Q: The target is the N-terminus of replication initiator protein A (RepA) from Bacillota.

Target sequence: MFYKVPKALFTEEKYRSVSTDAKMLYGLLLDRMHLSAKNGWTDKQGRVYQFFTVKEARDKLRFGHEKICKLFSELERADLIVRKRQGQGKPSIIYLKKF

Starting nanobody, numbered sequentially along the chain: QVQLQESGGGLVQAGGSLRLSCAASGRTFSSYDMGWFRQAPGKEREFVATVLRSGGITVYADFVKGRFTLSRDNAKNMVYLQMNSLKPEDTAVYYCGAYRSRLIMLSPEEVDYWGQGTQVTVSS

Folding the sequences together gives this model.
Amino acid sequence: MFYKVPKALFTEEKYRSVSTDAKMLYGLLLDRMHLSAKNGWTDKQGRVYQFFTVKEARDKLRFGHEKICKLFSELERADLIVRKRQGQGKPSIIYLKKF
Amino acid sequence: QVQLQESGGGLVQAGGSLRLSCAASGRTFSSYDMGWFRQAPGKEREFVATVLRSGGITVYADFVKGRFTLSRDNAKNMVYLQMNSLKPEDTAVYYCGAYRSRLIMLSPEEVDYWGQGTQVTVSS
């Protein structure tokens, strides 16, 4: 078992500003998204999503809360994820944009 | 544009096997996720299985329960659905579909290109 980080994150110019730590977070989300797909977690349009919290990312990557939030923001700005809020106390829904 | 051509359908007895093929046009085959869907008379087209463009990851509808195996051959621009232990309720027209979306799609709603379909009939 291993996490796969797409080579495109390192070879395409538009991802040059995405930090190595954010690229690692992407690999974690990609692995989780494959699990979500196998479990059939889809929205009304059939799009596979995941619930993935800052706390869960902190636990897996061993970074502080502020850094994890920055890494998610890096991925959003690079169009590598879409986050959708669910309202009152519910975790955000994350859509991973794959290559 | 991509064109998809299904083949391999037919009549088979319950418990039997069929292998469906989907031939895709063009050298851009590796840019699409590929899926199989089915539509029984009077029902909506439903997801059966998909294999992602990156390879190695396949997703199956819950009703498949290990009976079908999806694979793709990028060298030949082919997708295969091996269907084993067929049941009468598997009777449907089976469609190959291709997706451009960067999201993982498990429904027919956002399929970009469809094949013509191939009839599978499973008799008891």
């Amino acid at each position: 078992m291993f996490y796969k980080v797409p080579k495109a994150l390192f070879t395409e110019e538009k991802y040059r500003s995405v930090s190595t730590d954010a690229k690692m977070l992407y690999g974690l989300l990609l692995d989780r998204m494959h699990l979500s797909a196998k479990n059939g977690w889809t929205d009304k349009q059939g799009r596979v999503y995941q619930f993935f919290t800052v706390k869960e990312a902190r636990d897996k990557l061993r970074f502080g809360h502020e850094k994890i939030c920055k890494l998610f923001s890096e991925l959003e700005r690079a169009d590598l994820i879409v986050r959708k809020r669910q309202g009152q106390g519910k975790p955000s829904i994350i859509y991973l944009k794959k290559f | 544009q991509v064109q998809l051509q299904e083949s391999g359908g037919g009549l088979v007895q319950a418990g039997g096997s069929l292998r469906l093929s989907c031939a895709a046009s063009g050298r851009t085959f590796s840019s699409y996720d590929m899926g199989w869907f089915r539509q029984a008379p009077g029902k909506e087209r439903e997801f059966v299985a998909t294999v992602l463009r990156s390879g190695g990851i396949t997703v199956y509808a819950d009703f498949v329960k290990g009976r079908f195996t999806l694979s793709r051959d990028n060298a030949k621009n082919m997708v295969y659905l091996q269907m084993n232990s067929l049941k009468p309720e598997d009777t449907a027209v089976y469609y190959c579909g291709a997706y451009r979306s960067r999201l993982i799609m498990l429904s027919p709603e956002e399929v970009d290109y469809w094949g013509q379909g191939t009839q599978v009939t499973v008799s008891s």

A: All structures and binding effects here are computed, and would take experiments to confirm.

Q: Is the mutant with S to Y at position 107, in CDR3, a weaker or stronger partner for the target?

A: Much weaker, the predictions suggest. The binder's S107 hydrogen-bonds to the backbone of target Q45, and with tyrosine no reliable binding arrangement emerges. A bulky ring probably cannot replace a small hydroxyl so near the target's main chain. The starting design remains the baseline.

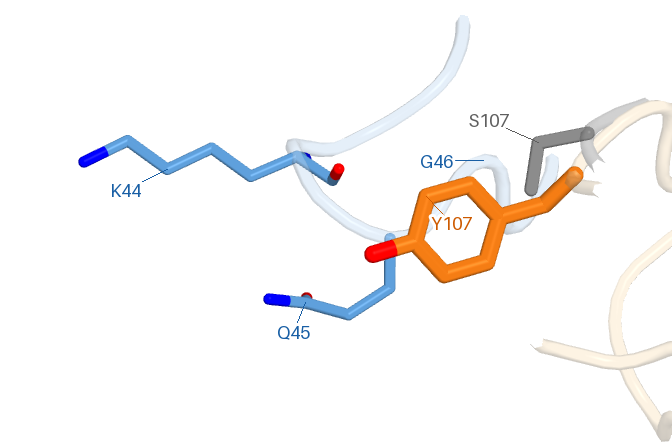
S to Y at 107, overlaid on the earlier pose, with the old side chain gray, the new one orange and target K44, Q45 and G46 blue. Here and below, any dashes link polar atoms that lie close in one sampled model; the text goes by what most predictions agree on, which may be fewer bonds.

Q: True or false: L to F at 103 plus I to V at 104, both in CDR3, strengthens binding.

A: False; predicted binding gets weaker. Phenylalanine keeps leucine's contacts with target R47 and Y95 and adds V82 and K97, but loses the backbone hydrogen bond to K98. Valine trades target A37 for M33. The binder's S107 also loses its bond to target Q45, which may offset the ring's wider reach.

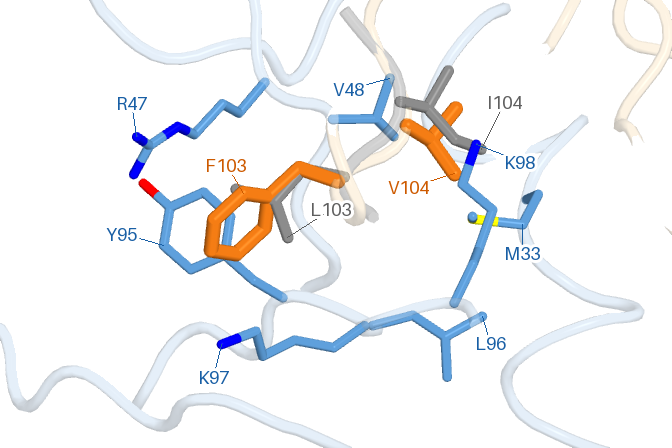
L to F at 103 and I to V at 104, among target M33, R47, V48, Y95 and K98.

Q: Do R to W at 102, L to E at 103 and I to V at 104 represent an improvement?

A: No, a large predicted regression, with no dependable placement on the target. In CDR3, the binder's R102 forms a salt bridge with target D79 and hydrogen-bonds to the backbone of D79, K97 and K98. Tryptophan cannot reproduce that network, and glutamate puts charge where leucine lay against target Y95. Either could be costly.

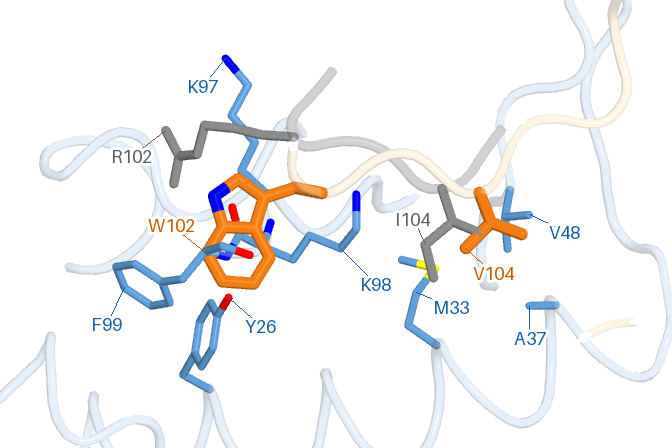
R to W at 102 and I to V at 104, overlaid on the earlier pose near target V48, K97 and K98.

Q: Tell me if S to G at 101, S to D at 107 and E to I at 109 compromise binding.

A: Yes, severely in the model, which cannot settle on a complex. Of these CDR3 residues, S101 bonds through its backbone to target K98, S107 bonds to Q45, and E109 only grazes K44 and Q45. Glycine may loosen the loop and aspartate lacks serine's donor hydroxyl, but their effects cannot be separated.

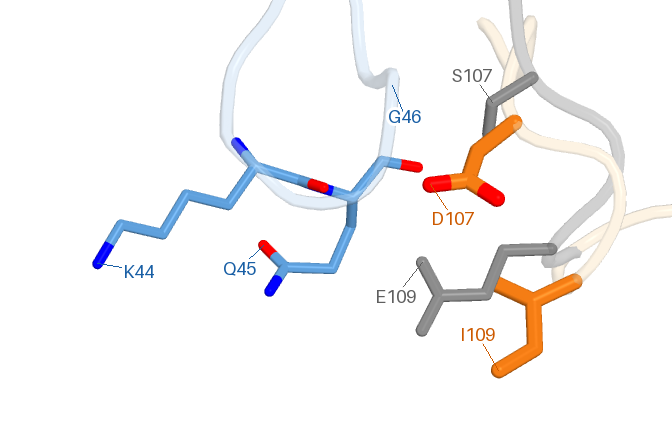
S to D at 107 and E to I at 109, overlaid on the earlier pose beside target K44, Q45 and G46.

Q: Might R to Q at 102 with S to T at 107 be expected to bind more poorly?

A: Yes, far poorer binding is expected, and the docking is uncertain. Glutamine has no charge to pair with target D79, while threonine keeps a hydroxyl but adds a methyl group that may crowd the loop at Q45.

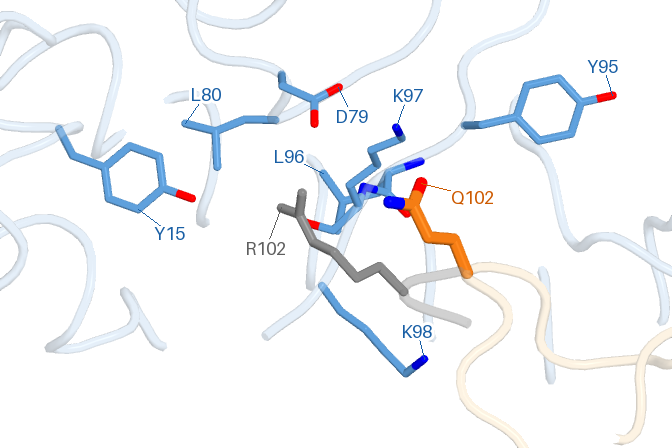
R to Q at 102, overlaid on the earlier pose near target D79, K97 and K98.

Q: Is L to F at 103 alone a weaker or stronger partner?

A: Weaker, by prediction. The ring adds target V82 and K97, and the backbone bond to K98 survives. In CDR2, however, the binder's I57 moves from target H34 to L30, suggesting that the larger side chain nudges the whole binder.

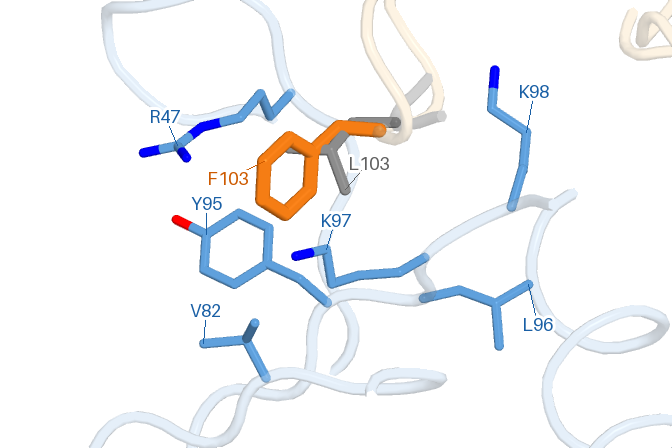
L to F at 103, beside target R47, V82, Y95 and K97.

Q: True or false: I to V at 104 plus M to I at 105 strengthens binding.

A: True, predicted binding improves, and this mutant becomes the baseline. Valine keeps the backbone pairing with target V48 and exchanges A37 for M33. Methionine rested against target R47, whereas isoleucine only brushes Q45 through R47. Compact, branched side chains may favor an extended CDR3 shape, though neither change can be credited alone.

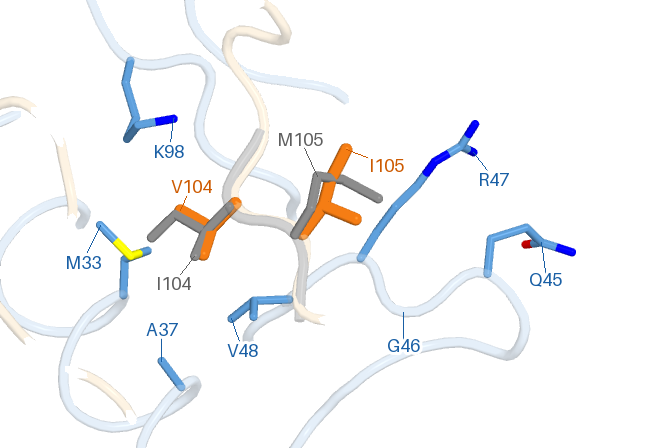
I to V at 104 and M to I at 105, near target M33, R47 and V48.

Q: Does L to F at 103 represent an improvement on this baseline?

A: No, a modelled regression. Leucine here touches target R47, and phenylalanine adds Y95 and K97. But the binder's R102 loses hydrogen bonds with target K97 and K98, and its I57 leaves H34. The ring seems to gain contact at the expense of other residues.

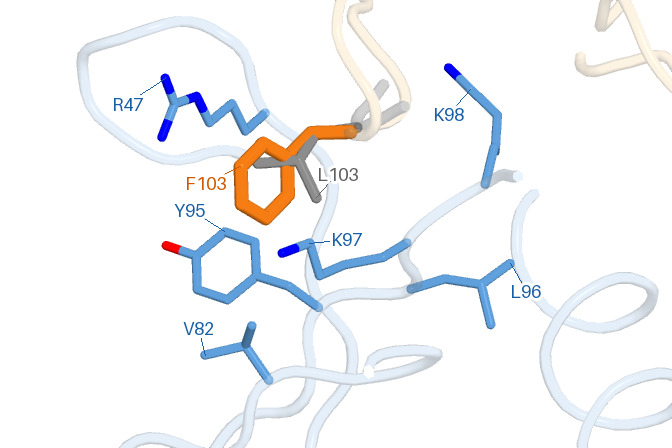
L to F at 103, with target R47, Y95, K97 and K98.

Q: Tell me if L to F at 103 with E to Y at 109 compromises binding.

A: Yes, binding is predicted to suffer. The ring reaches target V82, Y95 and K97, but the binder's R102 and I57 lose the same contacts as before. Neither glutamate nor tyrosine at 109 touches the target consistently, so that change offers no visible compensation.

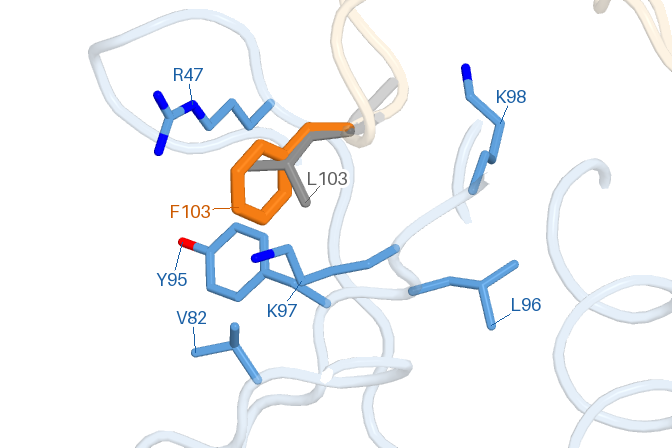
L to F at 103, near target R47, V82, Y95 and K97.

Q: Might R to Y at 102, L to F at 106 and E to D at 110 bind more poorly?

A: Yes, much poorer binding is expected, with no trustworthy complex. Each CDR3 residue replaced has a role: R102 pairs with target D79, L106 nestles against T42 and V48, and E110 forms a salt bridge with R47. Lost charge, added bulk and shorter reach are all plausible causes.

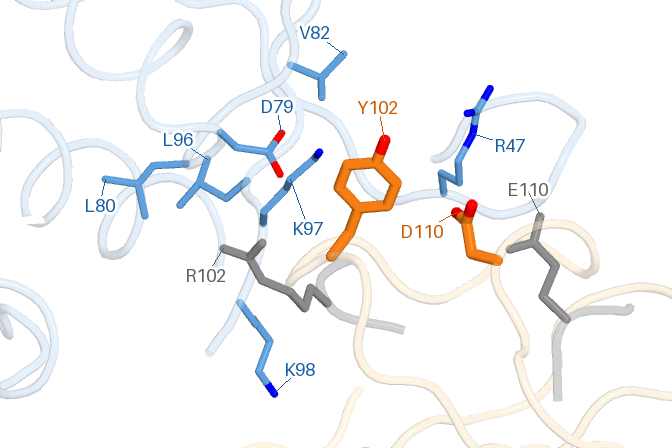
R to Y at 102 and E to D at 110, overlaid views aside, with target R47, D79 and K98.

Q: Is R to W at 53, in CDR2, with I to L at 105 a weaker or stronger partner?

A: Weaker, according to the model. Tryptophan removes a positive charge near target K98 and covers L30, M33, K98 and F99, while leucine settles against R47. Yet the binder's R102 and L103 lose hydrogen bonds with target K97 and K98, which may matter more than the new hydrophobic contact.

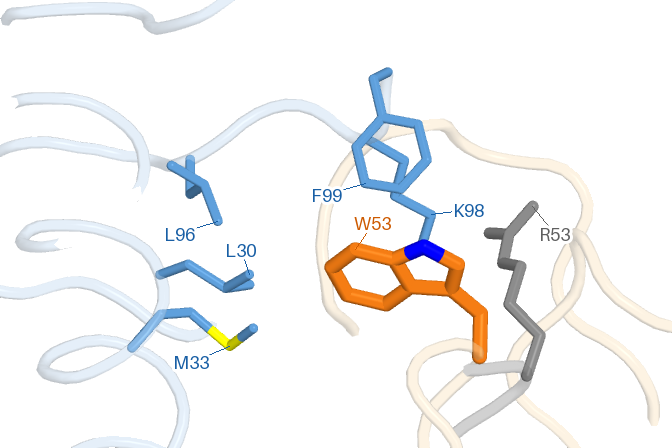
R to W at 53, among target L30, M33, K98 and F99.

Q: True or false: R to S at 100, L to F at 103 and E to Y at 109 strengthen binding.

A: True, predicted binding improves, making this the baseline. Phenylalanine contacts target R47, V82, Y95 and K97, tyrosine skims Q45, and the binder's R102 and I57 now keep their contacts. The same mutant without the change at 100 loses ground, so serine makes the difference. Neither residue at that CDR3 position steadily touches the target; perhaps serine lets the loop accommodate the ring.

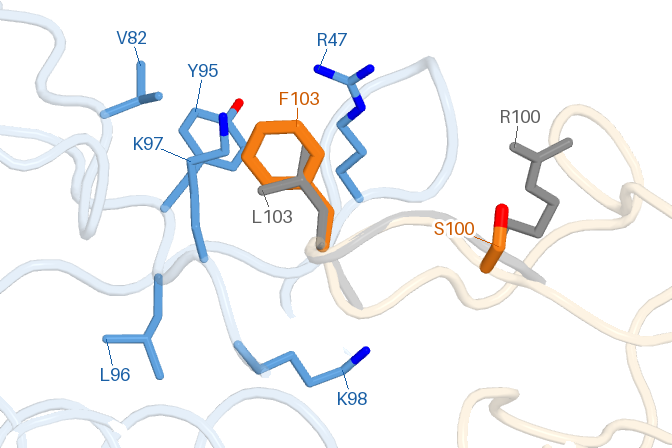
L to F at 103 and R to S at 100, with target R47, V82, Y95 and K97.

Q: Do T to A at 58, F to W at 103 and S to G at 107 represent an improvement?

A: No, a steep computed regression. Alanine loses the backbone bond that CDR2's T58 makes to target K38, and glycine loses the bond to Q45. Tryptophan touches the same target residues as phenylalanine, but binder positions 101 and 103 lose backbone bonds to K98. The cost is probably shared.

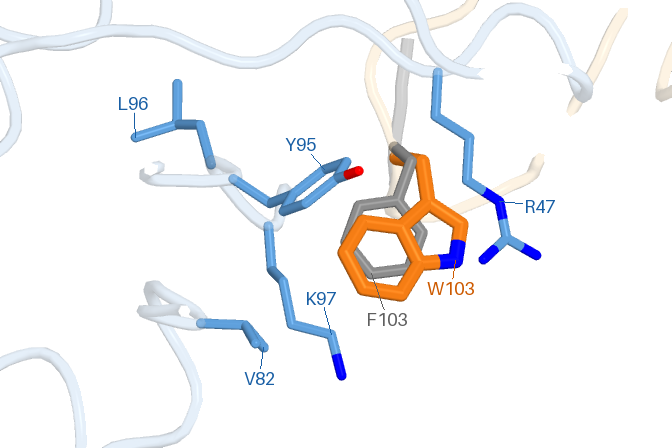
F to W at 103, beside target R47, V82, Y95 and K97.

Q: Tell me if I to F at 57, in CDR2, compromises binding.

A: Yes, in the predictions it does. Isoleucine lies against H34 on a target helix, and phenylalanine keeps that contact while adding M33. The contacts do not explain the decline.

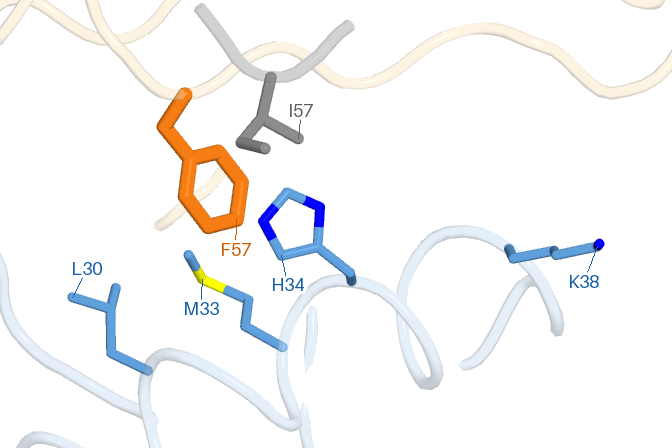
I to F at 57, near target M33 and H34.

Q: Might R to G at 53, L to F at 106 and S to Y at 107 bind more poorly?

A: Yes, far poorer binding is expected, and no clear complex forms. Glycine removes the side chain that now hydrogen-bonds to the backbone of target F99, and rings replace the residues facing target T42, V48 and Q45. Tyrosine at 107 is disruptive alone in the starting design, so it may suffice here.

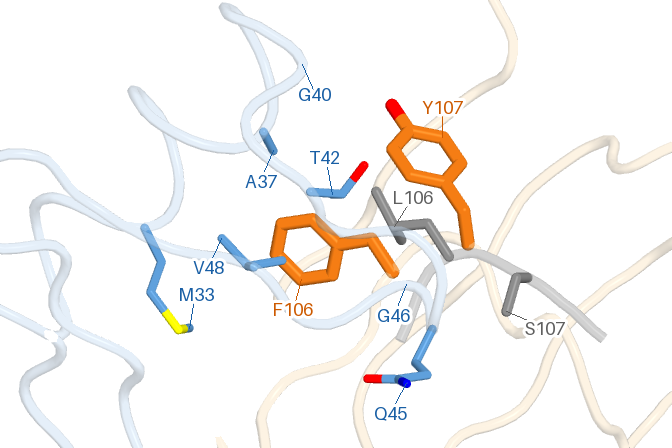
L to F at 106 and S to Y at 107, with target T42, Q45, G46 and V48.

Q: Is F to E at 103 a weaker or stronger partner?

A: Much weaker, the modelling indicates. The binder adopts a different orientation, with glutamate touching target K4 instead of R47, V82, Y95 and K97. Despite its positive residues, that patch apparently wants a nonpolar partner, as arginine and lysine also offer long hydrocarbon stems.

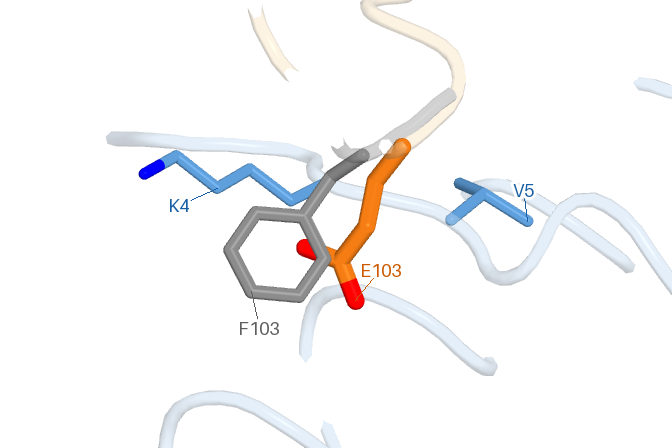
F to E at 103, with the old binder overlaid on the new pose near target K4 and V5.

Q: True or false: R to G at 53 plus I to V at 105 strengthens binding.

A: False; predicted binding gets much weaker. Glycine gives up the bond to target F99, and valine only grazes R47, which isoleucine now leans against. The binder's I57 also slips from target H34 to L30. Relieving repulsion near target K98 does not seem to repay these losses.

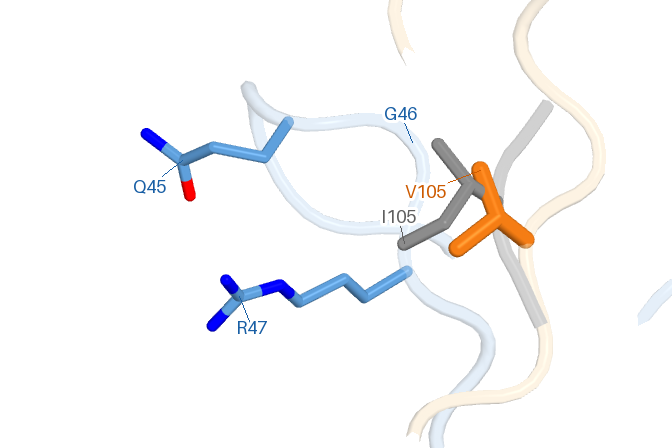
I to V at 105, beside target Q45, G46 and R47.

Q: Do D to E at 33, in CDR1, and R to L at 53 represent an improvement?

A: No, a large predicted regression. Glutamate preserves the salt bridge with target K98, and leucine touches L30, K98 and F99 but cannot hydrogen-bond as arginine does. The binder's V59 loses target A37, and its R102 and V104 no longer lie against K98, suggesting a poorer fit overall.

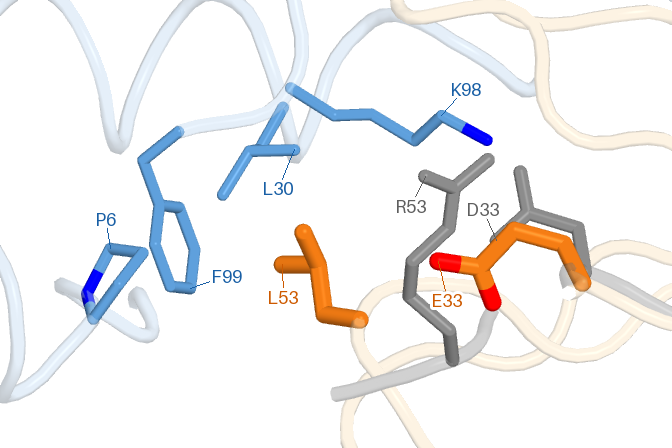
R to L at 53 and D to E at 33, with the old binder overlaid on the new pose near target L30, K98 and F99.

Q: Tell me if Y to R at 99, in CDR3, compromises binding.

A: It doesn't; it is predicted to strengthen it, and the change is kept. Neither side chain contacts the target consistently, and the only addition is the binder's I105 meeting target G46. An indirect effect on loop shape is possible, but the contacts explain little.

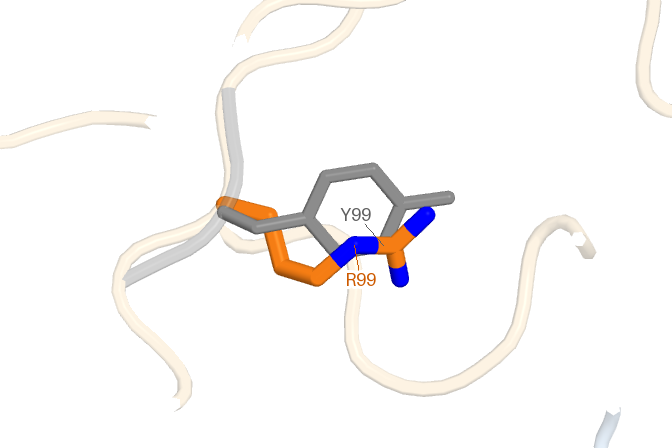
Y to R at 99, with no target residue close enough to draw.

Q: Which design is best overall?

A: That last mutant, predicted to bind far better than the start, with a confidently modelled interface. It carries R99, S100, F103, V104, I105 and Y109.

Final sequence: QVQLQESGGGLVQAGGSLRLSCAASGRTFSSYDMGWFRQAPGKEREFVATVLRSGGITVYADFVKGRFTLSRDNAKNMVYLQMNSLKPEDTAVYYCGARSSRFVILSPYEVDYWGQGTQVTVSS

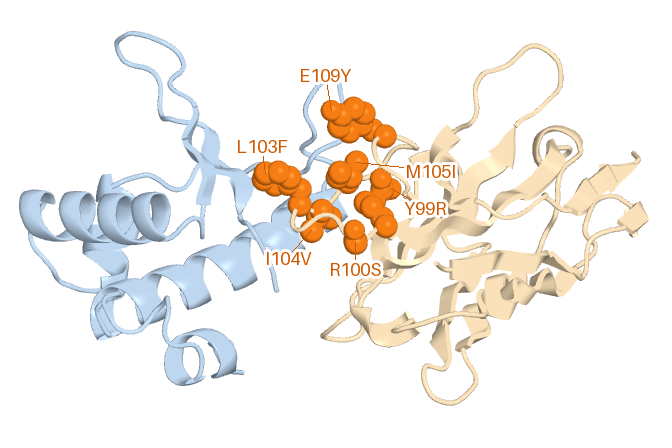
The final complex, with the target pale blue, the binder pale orange and side chains that differ from the start as orange spheres.

Q: What does this target want from a binder?

A: The predictions favor a CDR3 whose backbone pairs with target K98, V48 and G46. Its side chains should include arginine at 102 for target D79, compact hydrophobic residues at 104 to 106, and serine at 107 for the Q45 backbone. Position 103 wants a nonpolar residue, with phenylalanine succeeding only alongside serine at 100. Like arginine at 99, that serine appears to help without steady target contact.

Around CDR3, the favored design keeps binder D33 paired with target K98, R53 bonded to F99, and I57 and V59 against H34 and A37. Every mutant replacing binder R53 or R102 fares worse, though always in company with other changes. The predictions argue against glutamate at 103, tyrosine at 107 and phenylalanine at 57, and against adding bulk that gains contact while displacing the hydrogen bonds around target K97 and K98.